A tryptophan, exposed on a strand beside a helix and flanked by charged side chains, is the most distinctive residue of this site on ribonuclease H from Bdellovibrionales. The binder is an antibody Fv. All structures and binding outcomes here are computed predictions, and none has been measured.

Target sequence: MKVLKAGSMLLPFLKSFFNRISAFFASQDAIEIYTDGSEKNGRGSWAYVIVKNGQVVHEASGKERKVTSTQMEMRAAIEALQSLSEPTSLKLFSDSRILIDTMTLWRNDWKQNSWLKPSGVAIPNIGLIQSLDCLDEKHRIEWAWVKAHAGISFNERCDELCRIARESLG

Starting antibody: VH: EVQLVESGGGLVQPGGSLRLSCAASGFTVSDYLIHWVRQAPGKGLEWVARILPSRDYINYADSVKGRFTISADTSKNTAYLQMNSLRAEDTAVYYCARPENPYVVLGLAYWGQGTLVTVSS VL: DIQMTQSPSSLSASVGDRVTITCRASQDVRFRLAWYQQKPGKAPKLLIYSADTLESGVPSRFSGSGSGTDFTLTISSLQPEDFATYYCQQYYTNIYTFGQGTKVEIK

Co-folded model of the target and the binder:
């Protein structure tokens, strides 16, 4: 005997997403954050775009030398979340598998193991990860991985902001 | 349409082995956490294991650690539960399940029909 | 592992009654709590996720509340089709755990 759940998935998923945000903050609009980080030849940049009801309401970028792309991806999320003045319910998009897996899977294992990998090896970027852990406690964040900038113009905007910031390092 | 279909259940003696399959359609197993959950006759639900195939990231319940192995074959879009050193208390209906998707909910939104494993001497 | 304890283990109620089921976690699980309904011979059905968010297609008489360690599932006006066993489940850690279940029987 098999049980089929087909046919209702896409519509309930979209409705469930909106209901989740609405139930947590009944009077608040849908908030999405798109982040990007990049690095080329020791030149790093990060960017984020905050979208409310389909409209960009805030964007920012930064640059830094001698960093990794992973550090810039984490910095983008930290800067975006720190820019929020109140506890907020939101969905945060990133194409960084490391960031998303860290925040949705790995950090709980590490916290239970004194912030060490199962092998006993130190966790790279632990300061950034602990900052993200603290910000996740302040906000109700749904961390979402996207393949190749799944957000249309908003992902392209983050990429553009990152490129401009990185190239300004000379 | 998302579907999960379990197979491979049956009668096995204590100490024996059995491999369960969870055939998926309507989605790619490599992108999702695939879970096994079991239910002994007349009893409650017990979480068993999960896998994220794209990262080979696996977690087991303590009750099965060392005896059960979860895996996936992305070319067949199928997850597996290899059960070794079976005990009478492993008798249960075994379900595979997955969350809605990584964007929204980690609760188990989709479930198969279950396959019965009976461990009896 | 985080233990999830449901109360009561079973209850009997009449159609139209308000039914309340509680779930207590042995550790703080924030809002990462789900509720499931299971009817005999069927796979579980997700009702509520994130402690208080109704899954699409679930009747509005179902609601969830709580955070941290104490959670409640409420059925505001029990219907004949609500005769089932209900489970809470935490997904805060990478090792998921279910409560032992609450069987709701109609008088």

Binder residues carry H: for the heavy chain or L: for the light chain, and target residues have no prefix. Numbering runs sequentially along each chain, without an antibody numbering scheme. Each mutant is built on and compared with the current lead, initially the starting antibody.

Good or bad for binding: H:p.Leu52Ile + L:p.Thr93Ser?

Prediction: Bad. H:Leu52 in CDR-H2 only grazes target Asp101 and Leu105, as L:Thr93 in CDR-L3 does Gln112. Isoleucine moves a branch closer to the backbone, and serine removes a methyl group. Conservative as both mutations look, the mutant cannot be placed reliably on the target, so its contacts offer no explanation. The starting antibody remains the current lead.

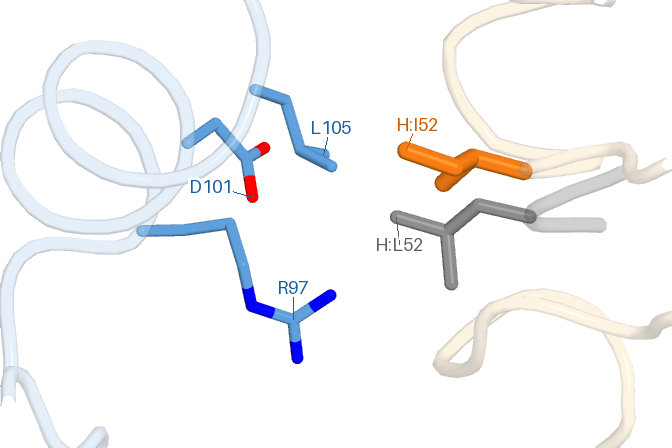
H:p.Leu52Ile is shown near target Arg97, Asp101 and Leu105, with the old side chain gray, the new one orange and target residues blue. Throughout, dashed lines are the polar contacts of just the one model drawn; a bond that most other predictions lack is treated as absent in the text.

What is the expected binding outcome of H:p.Leu33Ile + H:p.Arg55Tyr?

Prediction: Probably unchanged binding. In CDR-H1, H:Ile33 rests against target Leu105 as the leucine does. In CDR-H2, H:Tyr55 keeps the arginine's packing against Asp101 and Trp106, giving up a salt bridge to Asp101 but also removing a positive charge near Arg97. The pose shifts, and L:Arg32 gains a hydrogen bond to the Ile141 backbone. Gains and losses may cancel, and neither mutation is kept.

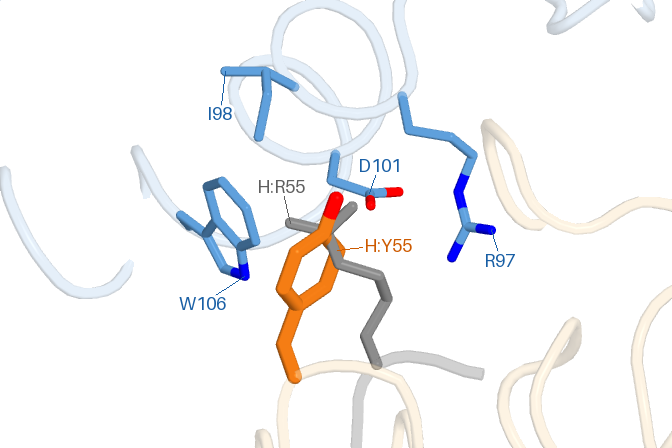
H:p.Arg55Tyr is shown with target Arg97, Ile98, Asp101 and Trp106.

Is the antibody a worse binder than the current lead after L:p.Tyr49Phe + L:p.Thr53Ile?

Prediction: Yes, it is expected to bind worse. Framework residue L:Tyr49 has no lasting contact with the target, and L:Thr53 in CDR-L2 merely brushes Arg140. Each mutation removes a hydroxyl group, but the modelling finds no trustworthy pose for the mutant, leaving the cause unclear. Both are dropped.

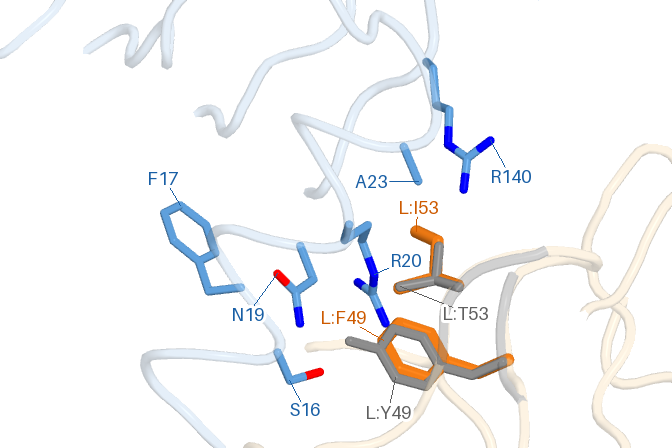
L:p.Tyr49Phe + L:p.Thr53Ile is laid onto the earlier design's pose, with target residues including Phe17, Arg20 and Arg140.

Is binding impaired by H:p.Val104Gly?

Prediction: Not at all; modelled binding is greatly enhanced. Neither valine nor glycine at this CDR-H3 position makes a steady target contact. The pose shifts, however: L:Arg32 gains a hydrogen bond to the Ile141 backbone, while H:Leu33 stops packing against Leu105 and H:Arg55 against Asp101.

Glycine removes bulk and permits backbone angles that valine disfavors, so it may let the loop settle into a better fit. The new hydrogen bond is unlikely to be the whole story, since it also appears with H:p.Leu33Ile + H:p.Arg55Tyr for no net gain. This mutant becomes the current lead.

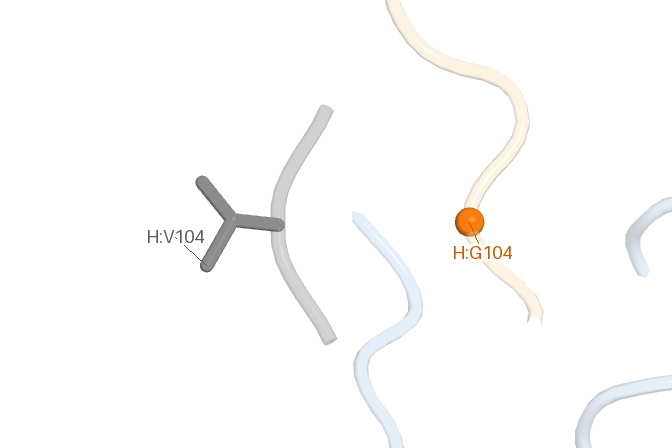
H:p.Val104Gly is shown with the old binder laid onto the new pose and no target residue near enough to draw.

Would you kindly say whether H:p.Ser54Asp + H:p.Glu100Lys binds more tightly or more loosely than the current lead?

Prediction: More tightly, as computed. H:Ser54 in CDR-H2 has no regular partner on the target, whereas H:Asp54 forms a salt bridge with the helix residue Arg97. A carboxylate suits this spot, where Arg97 also lies close to the positive H:Arg55. In CDR-H3, neither H:Glu100 nor H:Lys100 steadily engages the target, and H:Tyr103 loses a hydrogen bond to Arg97. The salt bridge is a plausible source of the gain, but the mutations are not tested separately. Both pass into the new current lead.

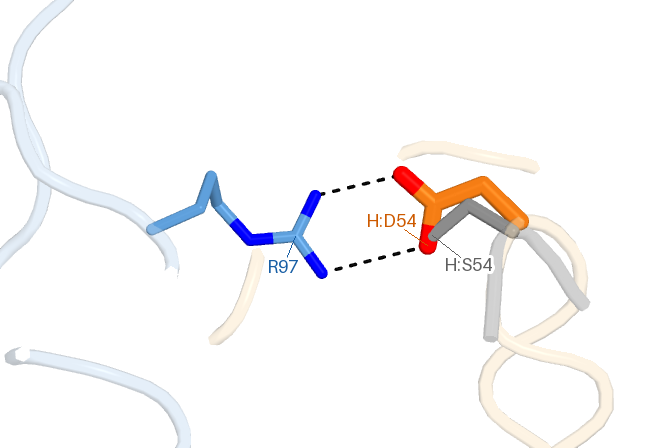
H:p.Ser54Asp is shown with target Arg97.

Good or bad for binding: L:p.Arg30Gln?

Prediction: Neither good nor bad. L:Arg30 in CDR-L1 forms a salt bridge with Asp136, lies against Glu137 and hydrogen-bonds to the backbones of Asp136, Glu137 and His139. Glutamine makes only a hydrogen bond to Glu137. Polar contacts compete with water, which may be why such a rich network adds so little. The arginine stays.

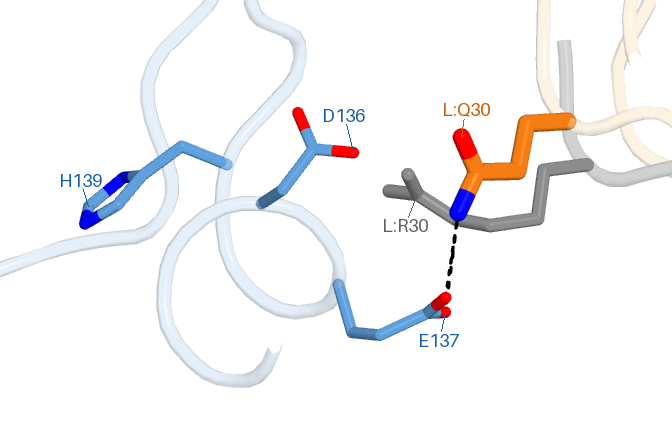
L:p.Arg30Gln is shown with target Asp136, Glu137 and His139.

What is the expected binding outcome of H:p.Tyr103Leu?

Prediction: Probably diminished binding. H:Tyr103 in CDR-H3 lies against target Arg97 and Trp145, the exposed strand tryptophan. Leucine touches the same residues, while L:Ser50 loses a hydrogen bond to Glu142. A flat aromatic ring can interact with guanidinium and indole groups in ways an aliphatic side chain cannot, so the quality of the packing probably matters. The tyrosine is retained.

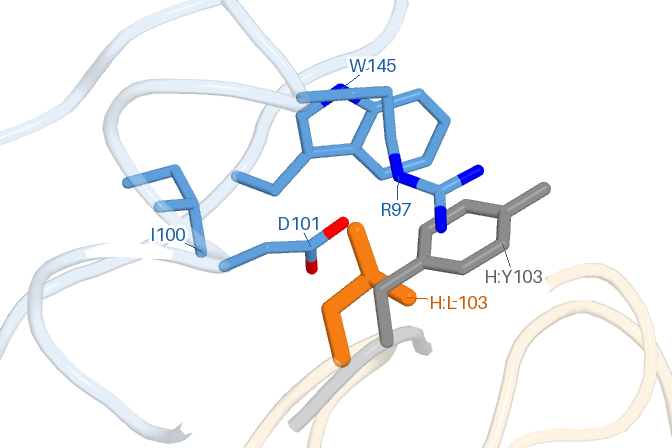
H:p.Tyr103Leu is shown with target Arg97, Ile100, Asp101 and Trp145.

Is the antibody a worse binder than the current lead after H:p.Asp54Gly + H:p.Tyr103Leu?

Prediction: Yes, it is expected to bind far worse. Glycine abolishes the salt bridge from H:Asp54 to Arg97, while H:Leu103 meets Ile100 as well as Arg97 and Trp145. New contacts elsewhere fail to compensate: H:Asp31 pairs with Arg97, H:Leu33 meets Leu105, and H:Tyr57 leans on Asp109. Since the leucine alone costs less, the extra penalty points to H:p.Asp54Gly, perhaps through lost charge or a looser loop. The current lead stands.

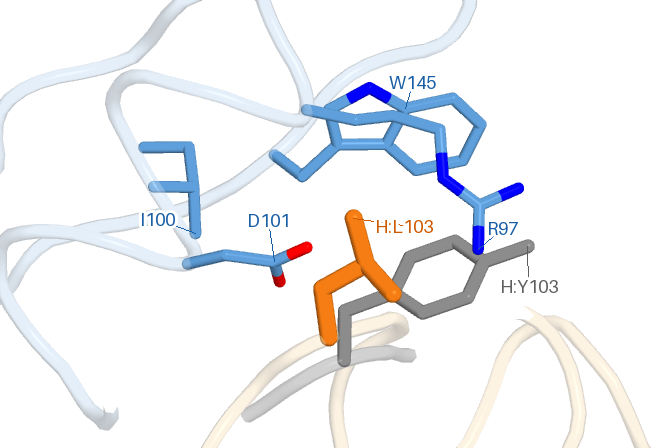
The H:p.Tyr103Leu mutation of this pair is shown with target Arg97, Ile100, Asp101 and Trp145.

Is binding impaired by L:p.Ser50Thr + L:p.Ala51Gln?

Prediction: No, modelled binding is preserved. L:Ser50 in CDR-L2 makes a backbone hydrogen bond to Arg140 and also bonds to Glu142. Threonine, which retains a hydroxyl, keeps these and adds packing against Glu142. L:Gln51 just reaches Arg140, where the alanine has no steady contact. There seems to be room for larger side chains but little reward, and neither is adopted.

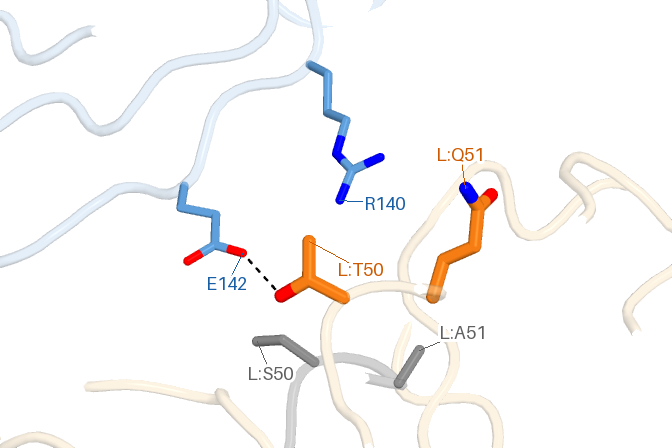
L:p.Ser50Thr + L:p.Ala51Gln is shown with target Arg140 and Glu142.

Would you say that H:p.Asn101Gln + L:p.Ile95Val binds more tightly or more loosely than the current lead?

Prediction: More tightly, as modelled. H:Asn101 in CDR-H3 skims Ala144, and the longer glutamine skims Lys91 too. In CDR-L3, neither L:Ile95 nor L:Val95 holds a target contact. Such faint contacts do not explain the gain, and neither mutation can be singled out. Both are carried forward in the current lead.

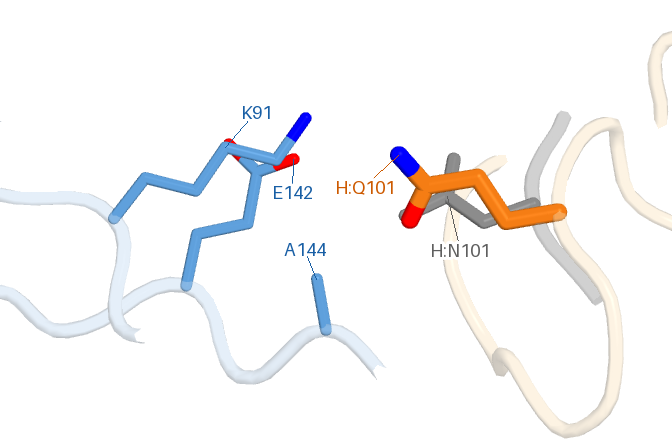
H:p.Asn101Gln is shown with target Lys91, Glu142 and Ala144.

Good or bad for binding: L:p.Phe31Gln + L:p.Asp52Ser?

Prediction: Very bad. Both positions address the strand residue Arg140: L:Phe31 in CDR-L1 lies against it, and L:Asp52 in CDR-L2 forms a salt bridge with it. Glutamine still packs there, but serine loses contact. The arginine is thus deprived of an aromatic neighbor and a countercharge together, and either loss or both may be responsible. The mutant is set aside.

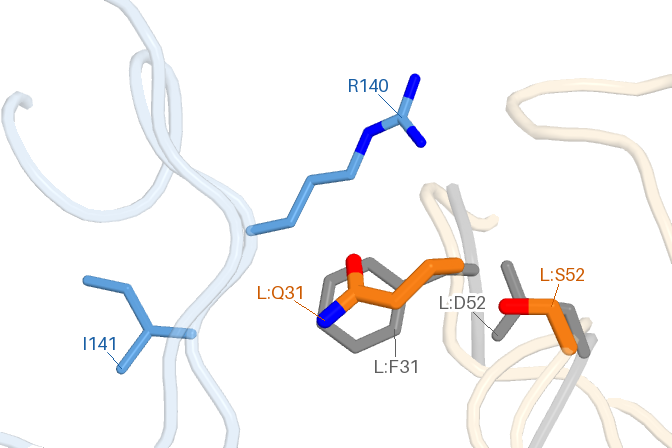
L:p.Phe31Gln + L:p.Asp52Ser is shown with target Arg140 and Ile141.

What is the expected binding outcome of H:p.Arg55Glu + L:p.Arg32Ile?

Prediction: Probably much diminished binding. Each binder arginine sits near a like charge, H:Arg55 by target Arg97 and L:Arg32 by Arg107. Yet the former also pairs with Asp101 and rests on Trp106, and the latter bonds from CDR-L1 to the Ile141 backbone. Neither replacement keeps a steady contact, the pose shifts, and L:Asn94 loses its hydrogen bond to the Leu105 backbone.

The earlier tolerance of H:Tyr55 suggests that positive charge is dispensable there. Lost packing, repulsion between glutamate and Asp101, or the removal of L:Arg32 may matter more. Neither mutation is kept.

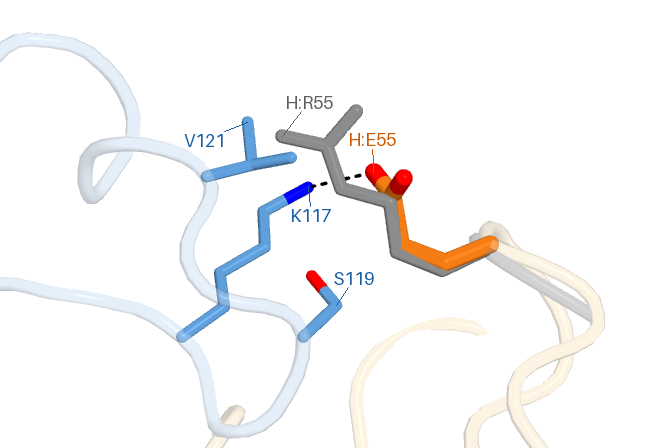
H:p.Arg55Glu is shown with the old binder laid onto the new pose, near target Lys117, Ser119 and Val121.

Is the antibody a worse binder than the current lead after H:p.Asp54Ser + H:p.Val105Ser?

Prediction: Yes, it is expected to bind worse. H:Ser54 cannot form the salt bridge to Arg97. In CDR-H3, H:Val105 sits against Thr104, whereas the smaller, polar serine only brushes Thr104 and Leu105. Neighboring contacts rearrange: H:Pro102 trades packing on Trp145 for a backbone hydrogen bond to Arg97, H:Tyr103 moves from Arg97 to Ile100, and H:Tyr57 bonds to the Leu105 backbone. The result fits a useful role for H:Asp54, though lost valine packing may contribute. The current lead is unchanged.

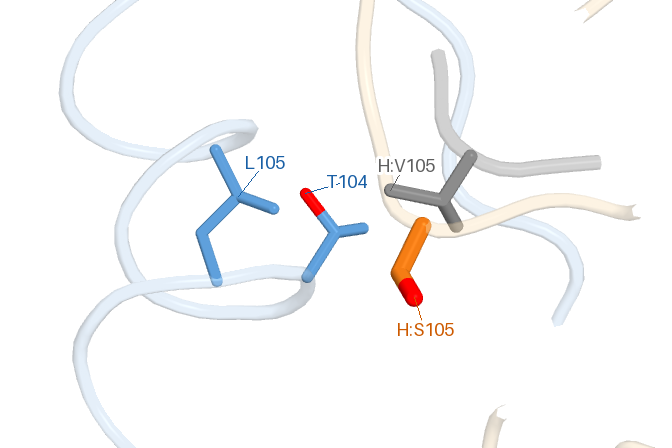
H:p.Val105Ser is shown with target Thr104 and Leu105.

Is binding impaired by H:p.Pro102Trp + L:p.Arg32Leu?

Prediction: Yes, modelled binding is severely impaired. H:Pro102 rests on target Trp145, and its bulky replacement reaches Arg97 as well. Meanwhile H:Tyr103 loses Arg97 and H:Val105 loses Thr104, suggesting a crowded or reshaped CDR-H3. L:Leu32 lacks the arginine's bond to the Ile141 backbone, and L:Asn94 loses a hydrogen bond to Asn108. Both mutants with a hydrophobic replacement for L:Arg32 fare very poorly, but neither isolates it. These mutations are discarded.

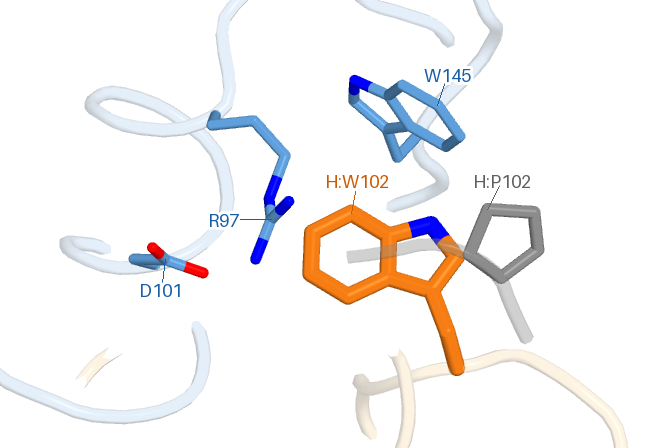
H:p.Pro102Trp is shown with target Arg97, Asp101 and Trp145.

The best design overall carries H:p.Ser54Asp + H:p.Glu100Lys + H:p.Asn101Gln + H:p.Val104Gly + L:p.Ile95Val. It is predicted to bind far better than the starting antibody, and its interface is modelled with confidence.

Final antibody: VH: EVQLVESGGGLVQPGGSLRLSCAASGFTVSDYLIHWVRQAPGKGLEWVARILPDRDYINYADSVKGRFTISADTSKNTAYLQMNSLRAEDTAVYYCARPKQPYGVLGLAYWGQGTLVTVSS VL: DIQMTQSPSSLSASVGDRVTITCRASQDVRFRLAWYQQKPGKAPKLLIYSADTLESGVPSRFSGSGSGTDFTLTISSLQPEDFATYYCQQYYTNVYTFGQGTKVEIK

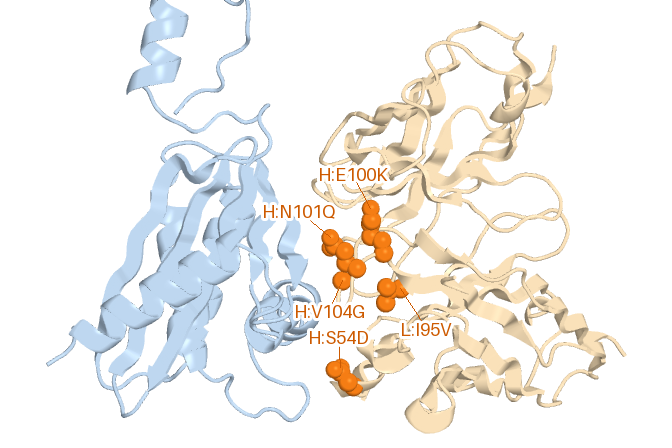
The whole final complex is shown with the target pale blue, the binder pale orange and the side chains that differ from the start as orange spheres.

On the heavy chain, the predictions favor an acid, H:Asp54, facing target Arg97, and an aromatic ring, H:Tyr103, against Arg97 and Trp145. They strongly favor glycine over valine at H:104, although it makes no steady contact. H:Pro102 and H:Val105 supply compact packing on Trp145 and Thr104, and H:55 appears to accept arginine or tyrosine against Asp101 and Trp106.

On the light chain, they favor aromatic L:Phe31 together with acidic L:Asp52 around Arg140, and a long hydrogen-bond donor, L:Arg32, reaching the Ile141 backbone. L:30, L:50 and L:51 are more forgiving. H:Tyr57, L:Tyr92 and L:Asn94 engage the helical stretch from Leu105 to Asp109, but their importance is untested.

The predictions argue against trading the ring at H:103 for leucine or removing the acid at H:54. On evidence from paired mutations only, they also disfavor stripping Arg140 of its partners, glutamate at H:55, tryptophan at H:102, serine at H:105 and an aliphatic side chain at L:32.